Q: The target is a DUF3489 domain-containing protein from an unclassified Nitrobacter, possibly just one domain of it, and the binder is a nanobody.

Target: MVRASAEANKRANKQTKLLDLLRRPAGATIATLVEVSGWQQHSVRGFLAGVVRKRLGLELVSSLEADQRIYRIVAAKQA

Starting design: QVQLVESGGGLVQSGDSLRLSCTASGRTDPIPLMGWYRQAPGKRRELVADIVLRGHANYADSVKGRFTISRDNTKDTVYLQMNSLKPEDTAVYYCNAFPQSPATDYWGKGTQVTVSS

Computed backbone of the complex, before any changes:
């Protein structure tokens, strides 16, 4: 019970950190997100699609810079 | 628990170089993300550079080509080589670390870098 709560907090903190990395102008590569979270690549990609884009509704873009795919969250415009 | 000790700040002239270092202690496992932020008077703290264990680095646009981040994983030490310094680089530089457990940011006390024209 306490262990399950600690694991949920750890995952939430990692998700918050990955969002912070993605919100910075420099953005992040998949490799960076994997290293920081300790998740497998498919779990990082699932987080981008399932949590960032779908659950949170954030606009996630990517661009090719110096032969690396850089992901960034762009600020959503207020309606 | 992580303690971060920075060194290498100082007063230099425009065009000079400085090398900052930061050593993390209080842990036995590697820290996946380490880096440097800076804050100038009246401005928000901004990322300068960070680097993961495998050596992939990320830089703010304002320092690309001038600054290089590197790390020595055997010592949990991160370095920032700052070349071609400009007065706009004047700030307090903070070491940052994000271990996986606990998954939270740790900050150094900061080291002043002042670049005169």
């Amino acid at each position: 019970m306490v262990r399950a709560s600690a694991e949920a907090n750890k995952r939430a903190n990692k998700q918050t950190k990955l969002l912070d990395l993605l919100r910075r102008p420099a953005g992040a590569t998949i490799a960076t997100l994997v290293e920081v979270s300790g998740w497998q690549q498919h779990s990082v990609r699932g987080f981008l699609a399932g949590v960032v884009r779908k659950r949170l509704g954030l606009e996630l873009v990517s661009s090719l810079e110096a032969d690396q795919r850089i992901y960034r969250i762009v600020a959503a415009k207020q309606a | 628990q992580v303690q971060l000790v920075e060194s290498g700040g100082g007063l230099v002239q425009s065009g000079d170089s400085l090398r900052l270092s930061c050593t993390a202690s209080g842990r036995t496992d590697p820290i996946p993300l380490m880096g440097w932020y800076r804050q100038a008077p009246g401005k928000r703290r901004e990322l300068v550079a960070d680097i993961v264990l495998r050596g992939h680095a990320n830089y703010a646009d304002s320092v690309k080509g001038r600054f290089t981040i590197s790390r020595d994983n055997t010592k949990d030490t991160v370095y920032l080589q700052m070349n071609s310094l400009k007065p706009e680089d004047t700030a307090v530089y903070y070491c940052n670390a994000f271990p996986q457990s606990p998954a939270t940011d740790y900050w150094g006390k900061g080291t002043q870098v002042t670049v005169s024209s």

How does the nanobody sit?

A: All structures and outcomes here are computed predictions, not measurements. Numbering runs sequentially along each chain, without an antibody scheme. The binder lies against a mostly helical surface, with CDR3 at target Asn13, Lys14 and Lys17, CDR2 at Arg24, Thr32 and Glu35, and CDR1 at Leu21, Glu35 and Val36.

Q: In the binder's CDR3, Phe98 rests against target Lys17 and Val36, and Asp105 forms a salt bridge with Lys17. What do Phe98→Leu and Asp105→Asn do?

A: Predicted binding is much weaker, with no reliable placement. Losing the ring, the charge or both could be responsible.

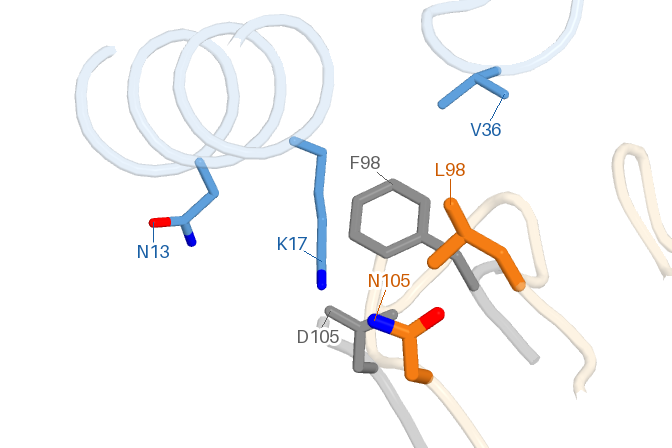
Phe98→Leu and Asp105→Asn near target Asn13, Lys17 and Val36, with old side chains gray, new ones orange and target residues blue. The close-ups each come from a single predicted structure, whose polar contacts are dashed; the discussion ignores those that don't recur across predictions.

Q: In CDR2, Asp50 pairs with target Arg24, while Leu53 grazes Glu35. What about Asp50→Asn with Leu53→His?

A: They are expected to reduce affinity. The binding mode becomes uncertain, perhaps because neutral asparagine cannot keep the salt bridge.

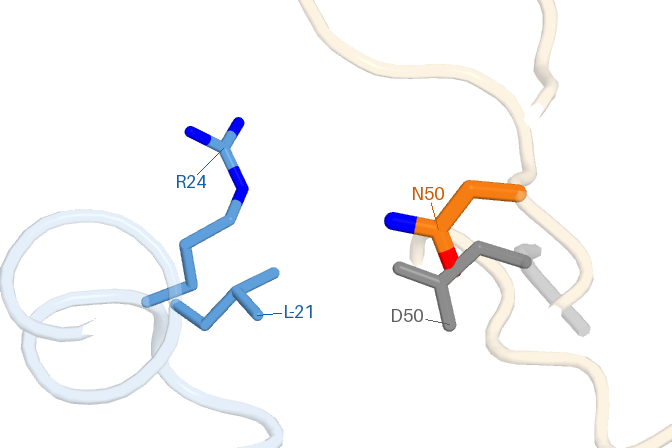
Asp50→Asn beside target Leu21 and Arg24.

Q: CDR2's His56 skims target Thr29, Thr32 and Gln68. Suppose His56→Asn accompanies Phe98→Leu, at the Lys17 and Val36 contact?

A: That is predicted to destabilize the complex greatly, leaving no dependable pose. Phe98→Leu recurs, suggesting the ring matters, though it is not isolated.

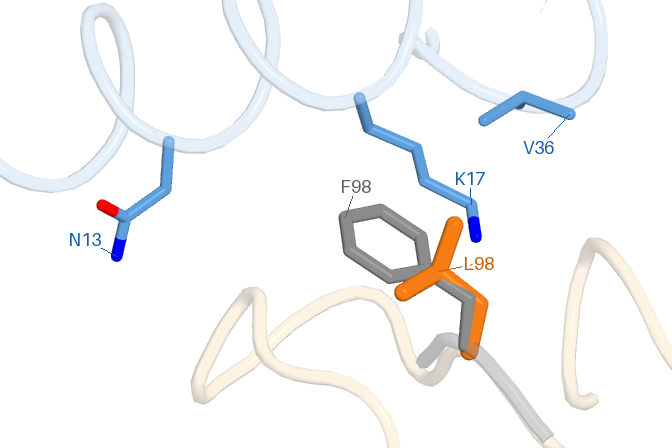
Phe98→Leu overlaid on the earlier pose, with target Asn13, Lys17 and Val36.

Q: Val52 in CDR2 lies against target Thr32 and Glu35. How does Val52→Thr fare?

A: Predicted binding is improved, making this the current lead. Threonine keeps both contacts and hydrogen-bonds to Glu35, as do the backbones of binder Leu53 and Arg54. Binder Asn58 also settles against target Ala26. A hydroxyl on a valine-sized side chain probably suits the neighboring carboxylate.

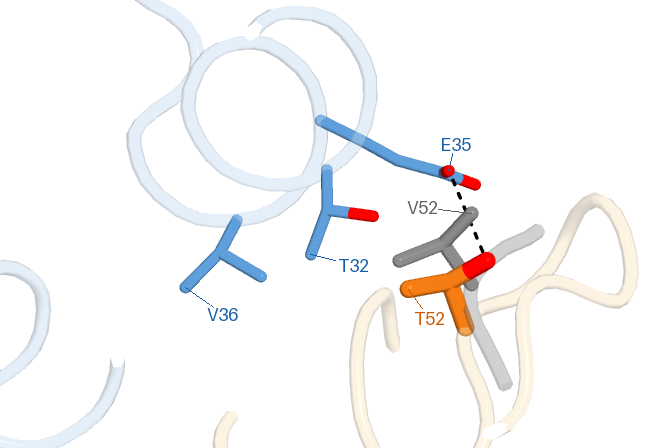
Val52→Thr with target Thr32, Glu35 and Val36.

Q: What if Asp50→Tyr and Asn58→Phe put rings at those CDR2 contacts with target Arg24 and Ala26?

A: The pair is predicted to diminish binding. Tyr50 contacts target Leu21 and Arg24, and Phe58 contacts Ala26 and Thr32, but the added packing apparently cannot offset the lost salt bridge.

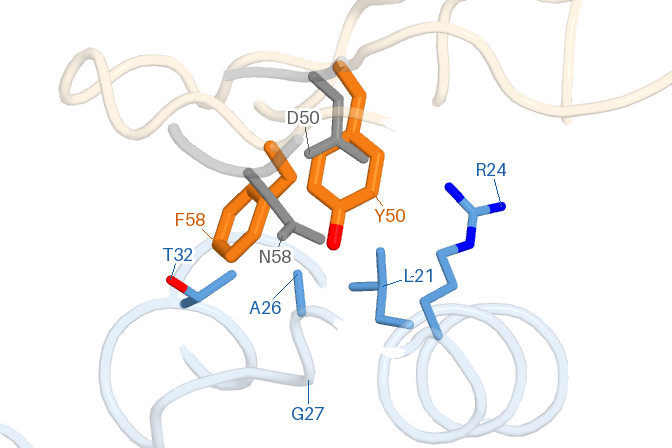
Asp50→Tyr and Asn58→Phe near target Leu21, Arg24, Ala26 and Thr32.

Q: In CDR3, Gln100 hydrogen-bonds to target Glu35's backbone. Ala103 touches Lys10 and Lys14, and its backbone bonds to Asn13. What follows from Gln100→Asn and Ala103→Asn?

A: Predicted binding is sharply reduced, and no trustworthy arrangement emerges. Asn100 may fall short of its partner, or Asn103 may crowd the helix.

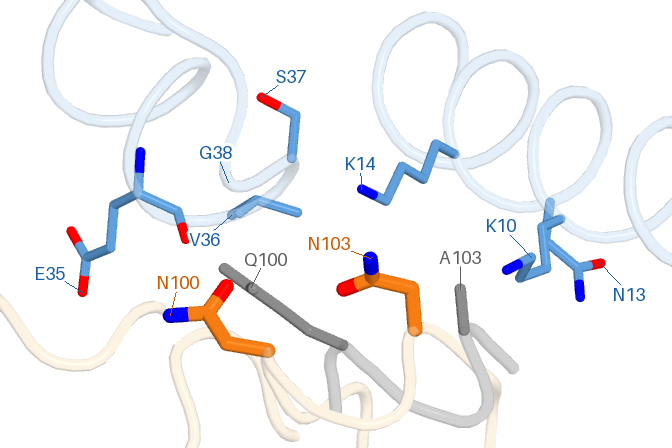
Gln100→Asn and Ala103→Asn with target Lys10, Asn13, Lys14 and Glu35.

Q: Binder Asn58 rests on target Ala26, which Tyr59 only brushes. And Asn58→Gly with Tyr59→Phe?

A: Predicted binding is essentially unchanged, so the current lead stays. Both new residues only skim Ala26, suggesting this edge contributes little.

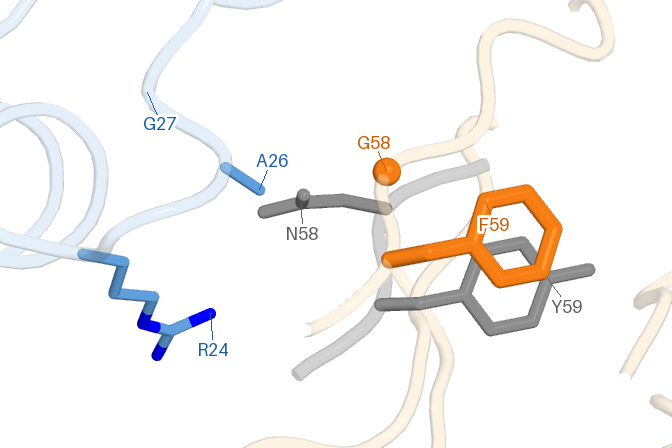
Asn58→Gly and Tyr59→Phe near target Arg24, Ala26 and Gly27.

Q: CDR3's Ser101 grazes target Lys10. What happens with Ser101→His plus Phe98→Glu, at the Lys17 and Val36 contact?

A: These replacements are expected to reduce affinity greatly, and the placement is unreliable. Glutamate might complement Lys17, but it is probably a poor substitute for a ring against nonpolar Val36. His101 may also contribute.

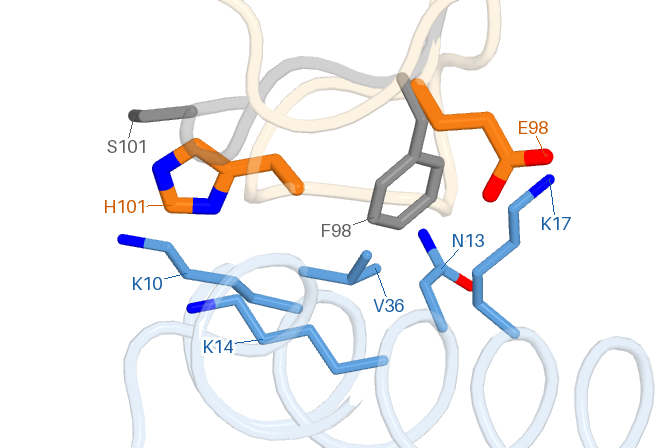
Phe98→Glu and Ser101→His overlaid on the earlier pose, with target Lys10, Lys17 and Val36.

Q: Binder Leu53 bonds through its backbone to target Glu35, and Gln100 bonds to that glutamate's backbone. What about Leu53→Arg and Gln100→Asp?

A: Predicted binding is much stronger, and this becomes the current lead. Asp100 forms salt bridges with target Lys10 and Lys14, while Arg53 hardly reaches Glu35 and binder Asn58 stops packing against Ala26. Charge pairing is the likely gain, though neither replacement is tested alone.

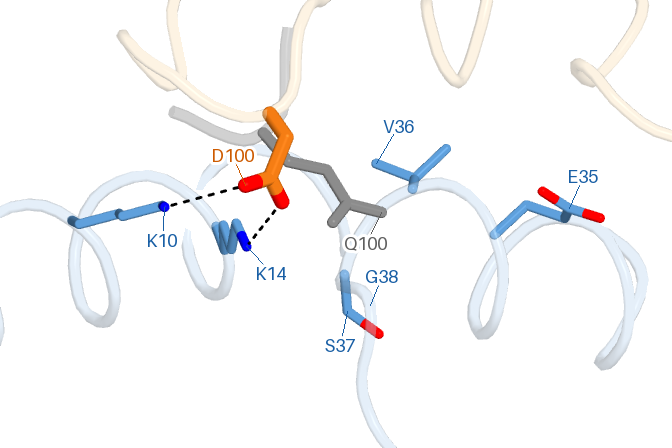
Gln100→Asp with target Lys10, Lys14 and Glu35.

Q: With Asp100 bridging those lysines and Ser101 brushing target Lys10, what do Asp100→Thr and Ser101→Gly do?

A: They are predicted to diminish binding greatly. No dependable pose remains, plausibly because the charge is gone, although glycine could also loosen CDR3.

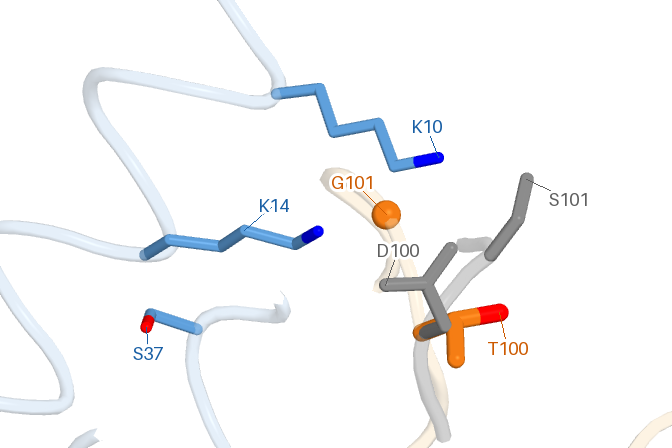
Asp100→Thr and Ser101→Gly overlaid on the earlier pose, with target Lys10 and Lys14.

Q: Arg53 in CDR2 skims target Glu35, and Asn96 in CDR3 skims Lys17. How do Arg53→Gly and Asn96→Tyr compare?

A: Predicted binding is weaker. Gly53 grazes Glu35, and Tyr96 grazes target Lys17 and Arg24. Such faint contacts do not explain the decline.

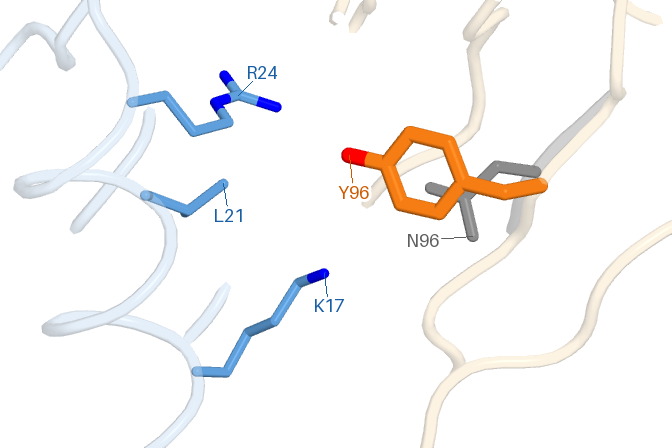
Asn96→Tyr near target Lys17, Leu21 and Arg24.

Q: In the current lead, Asn58 hydrogen-bonds to target Gly27's backbone, and Ser101 still brushes Lys10. What comes of Asn58→Ser with Ser101→Thr?

A: The pair is expected to enhance affinity and is carried forward. Ser58 makes no lasting contact, but Thr101 hydrogen-bonds to Lys10. Binder Asp105 now also packs against target Lys17, though close to the similarly charged Asp20. The added CDR3 contacts may explain the gain, but credit cannot go to either replacement alone.

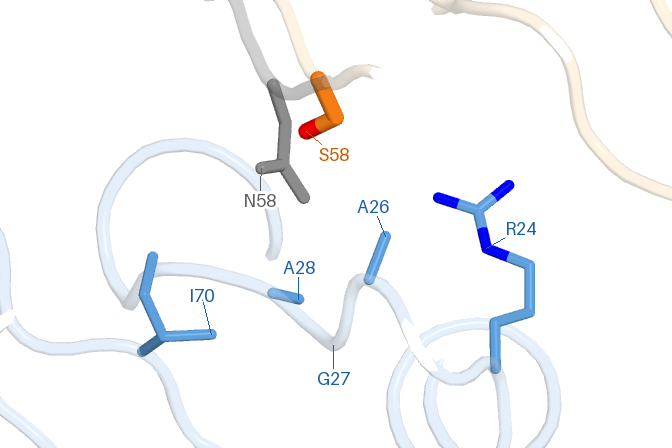
Asn58→Ser near target Arg24, Ala26 and Gly27.

Q: So binder Asp105 pairs with target Lys17 while sitting near Asp20. What does Asp105→Asn do by itself?

A: It is predicted to destabilize the complex. Asn105 keeps only a hydrogen bond to Lys17, so the salt bridge seems to outweigh any repulsion from Asp20.

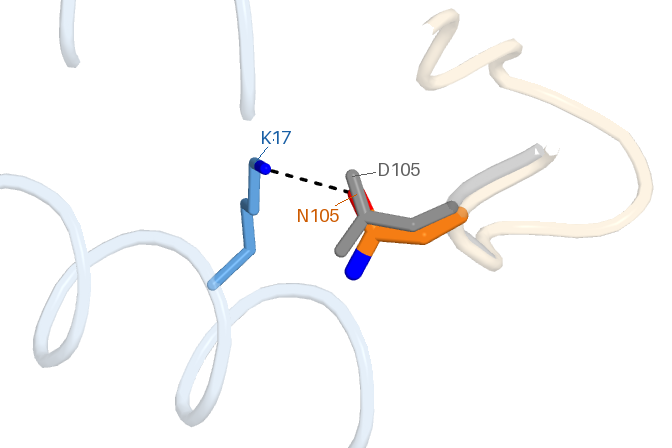
Asp105→Asn with target Lys17.

Q: CDR2's Arg54 lies against target Glu35 and bonds to it through the backbone. And Arg54→Lys?

A: Predicted binding is about the same, and the current lead keeps arginine. Lysine preserves both contacts, so either long, basic side chain seems to serve. Elsewhere, binder Asp105 no longer packs against target Lys17 or sits close to Asp20.

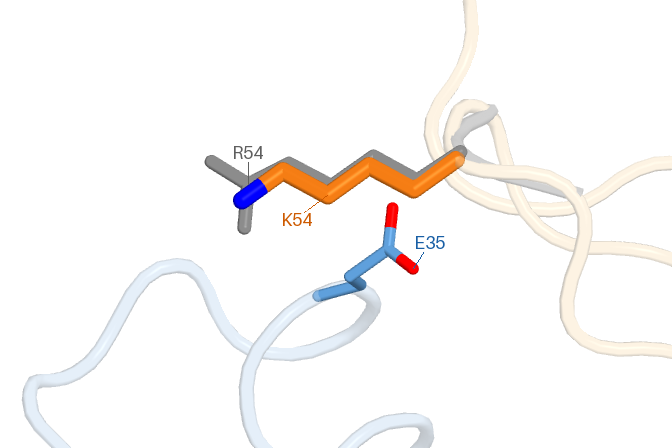
Arg54→Lys with target Glu35.

Q: CDR1's Pro32 lightly touches target Glu35 and Val36, while Asp100 bridges Lys10 and Lys14. What about Pro32→Met with Asp100→Tyr?

A: Predicted binding is reduced. Met32 packs against Glu35, but Tyr100 merely skims the lysines and target Ser37 and Gly38. The missing salt bridges are again the likely cost.

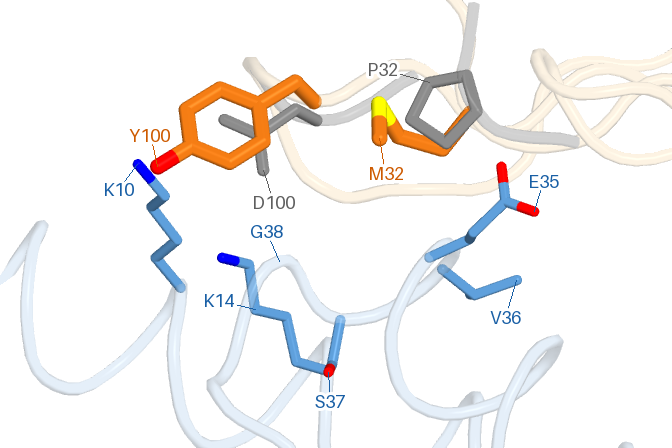
Pro32→Met and Asp100→Tyr near target Lys10, Lys14, Glu35 and Val36.

Q: How does a variant fare with Arg54→Val at the target Glu35 contact and Asp105→Thr at the Lys17 salt bridge?

A: Expected affinity is greatly reduced. Val54 still touches Glu35, but its backbone hydrogen bond and the one from binder Thr52 disappear, while Thr105 hardly reaches Lys17. Binder Arg53 gains a salt bridge to Glu35, apparently too little to compensate for losses at both sites.

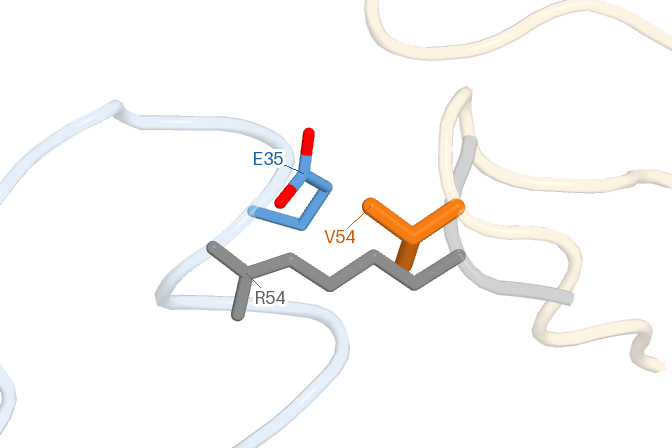
Arg54→Val with target Glu35.

Q: Which design is best overall?

A: The one carrying Val52→Thr, Leu53→Arg, Asn58→Ser, Gln100→Asp and Ser101→Thr. Its predicted binding is much stronger than the starting design's, with a confidently modelled interface.

Final design: QVQLVESGGGLVQSGDSLRLSCTASGRTDPIPLMGWYRQAPGKRRELVADITRRGHASYADSVKGRFTISRDNTKDTVYLQMNSLKPEDTAVYYCNAFPDTPATDYWGKGTQVTVSS

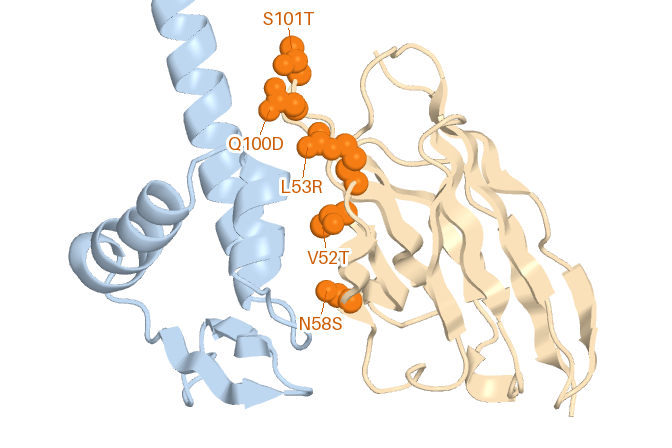
The final complex, with the target pale blue, the binder pale orange and side chains that differ from the start as orange spheres.

Q: What does this target want from a binder?

A: The predictions favor acidic side chains facing its basic ones: Asp100 for target Lys10 and Lys14, Asp105 for Lys17, and Asp50 for Arg24, which framework Tyr37 and Leu47 also contact. Target Glu35 suits hydrogen-bond donors, supplied by binder Thr52, His56 and the backbone at position 54, where arginine or lysine serves. Binder Phe98 and Leu33 provide nonpolar cover for target Val36, while Thr101 bonds to Lys10 and Ala103's backbone to Asn13. Binder positions 58 and 59 appear more tolerant.

The predictions argue against neutralizing those aspartates, even for extra packing, and against replacing Phe98 or enlarging Ala103. Of these cautions, only the one for Asp105 rests on a replacement made alone.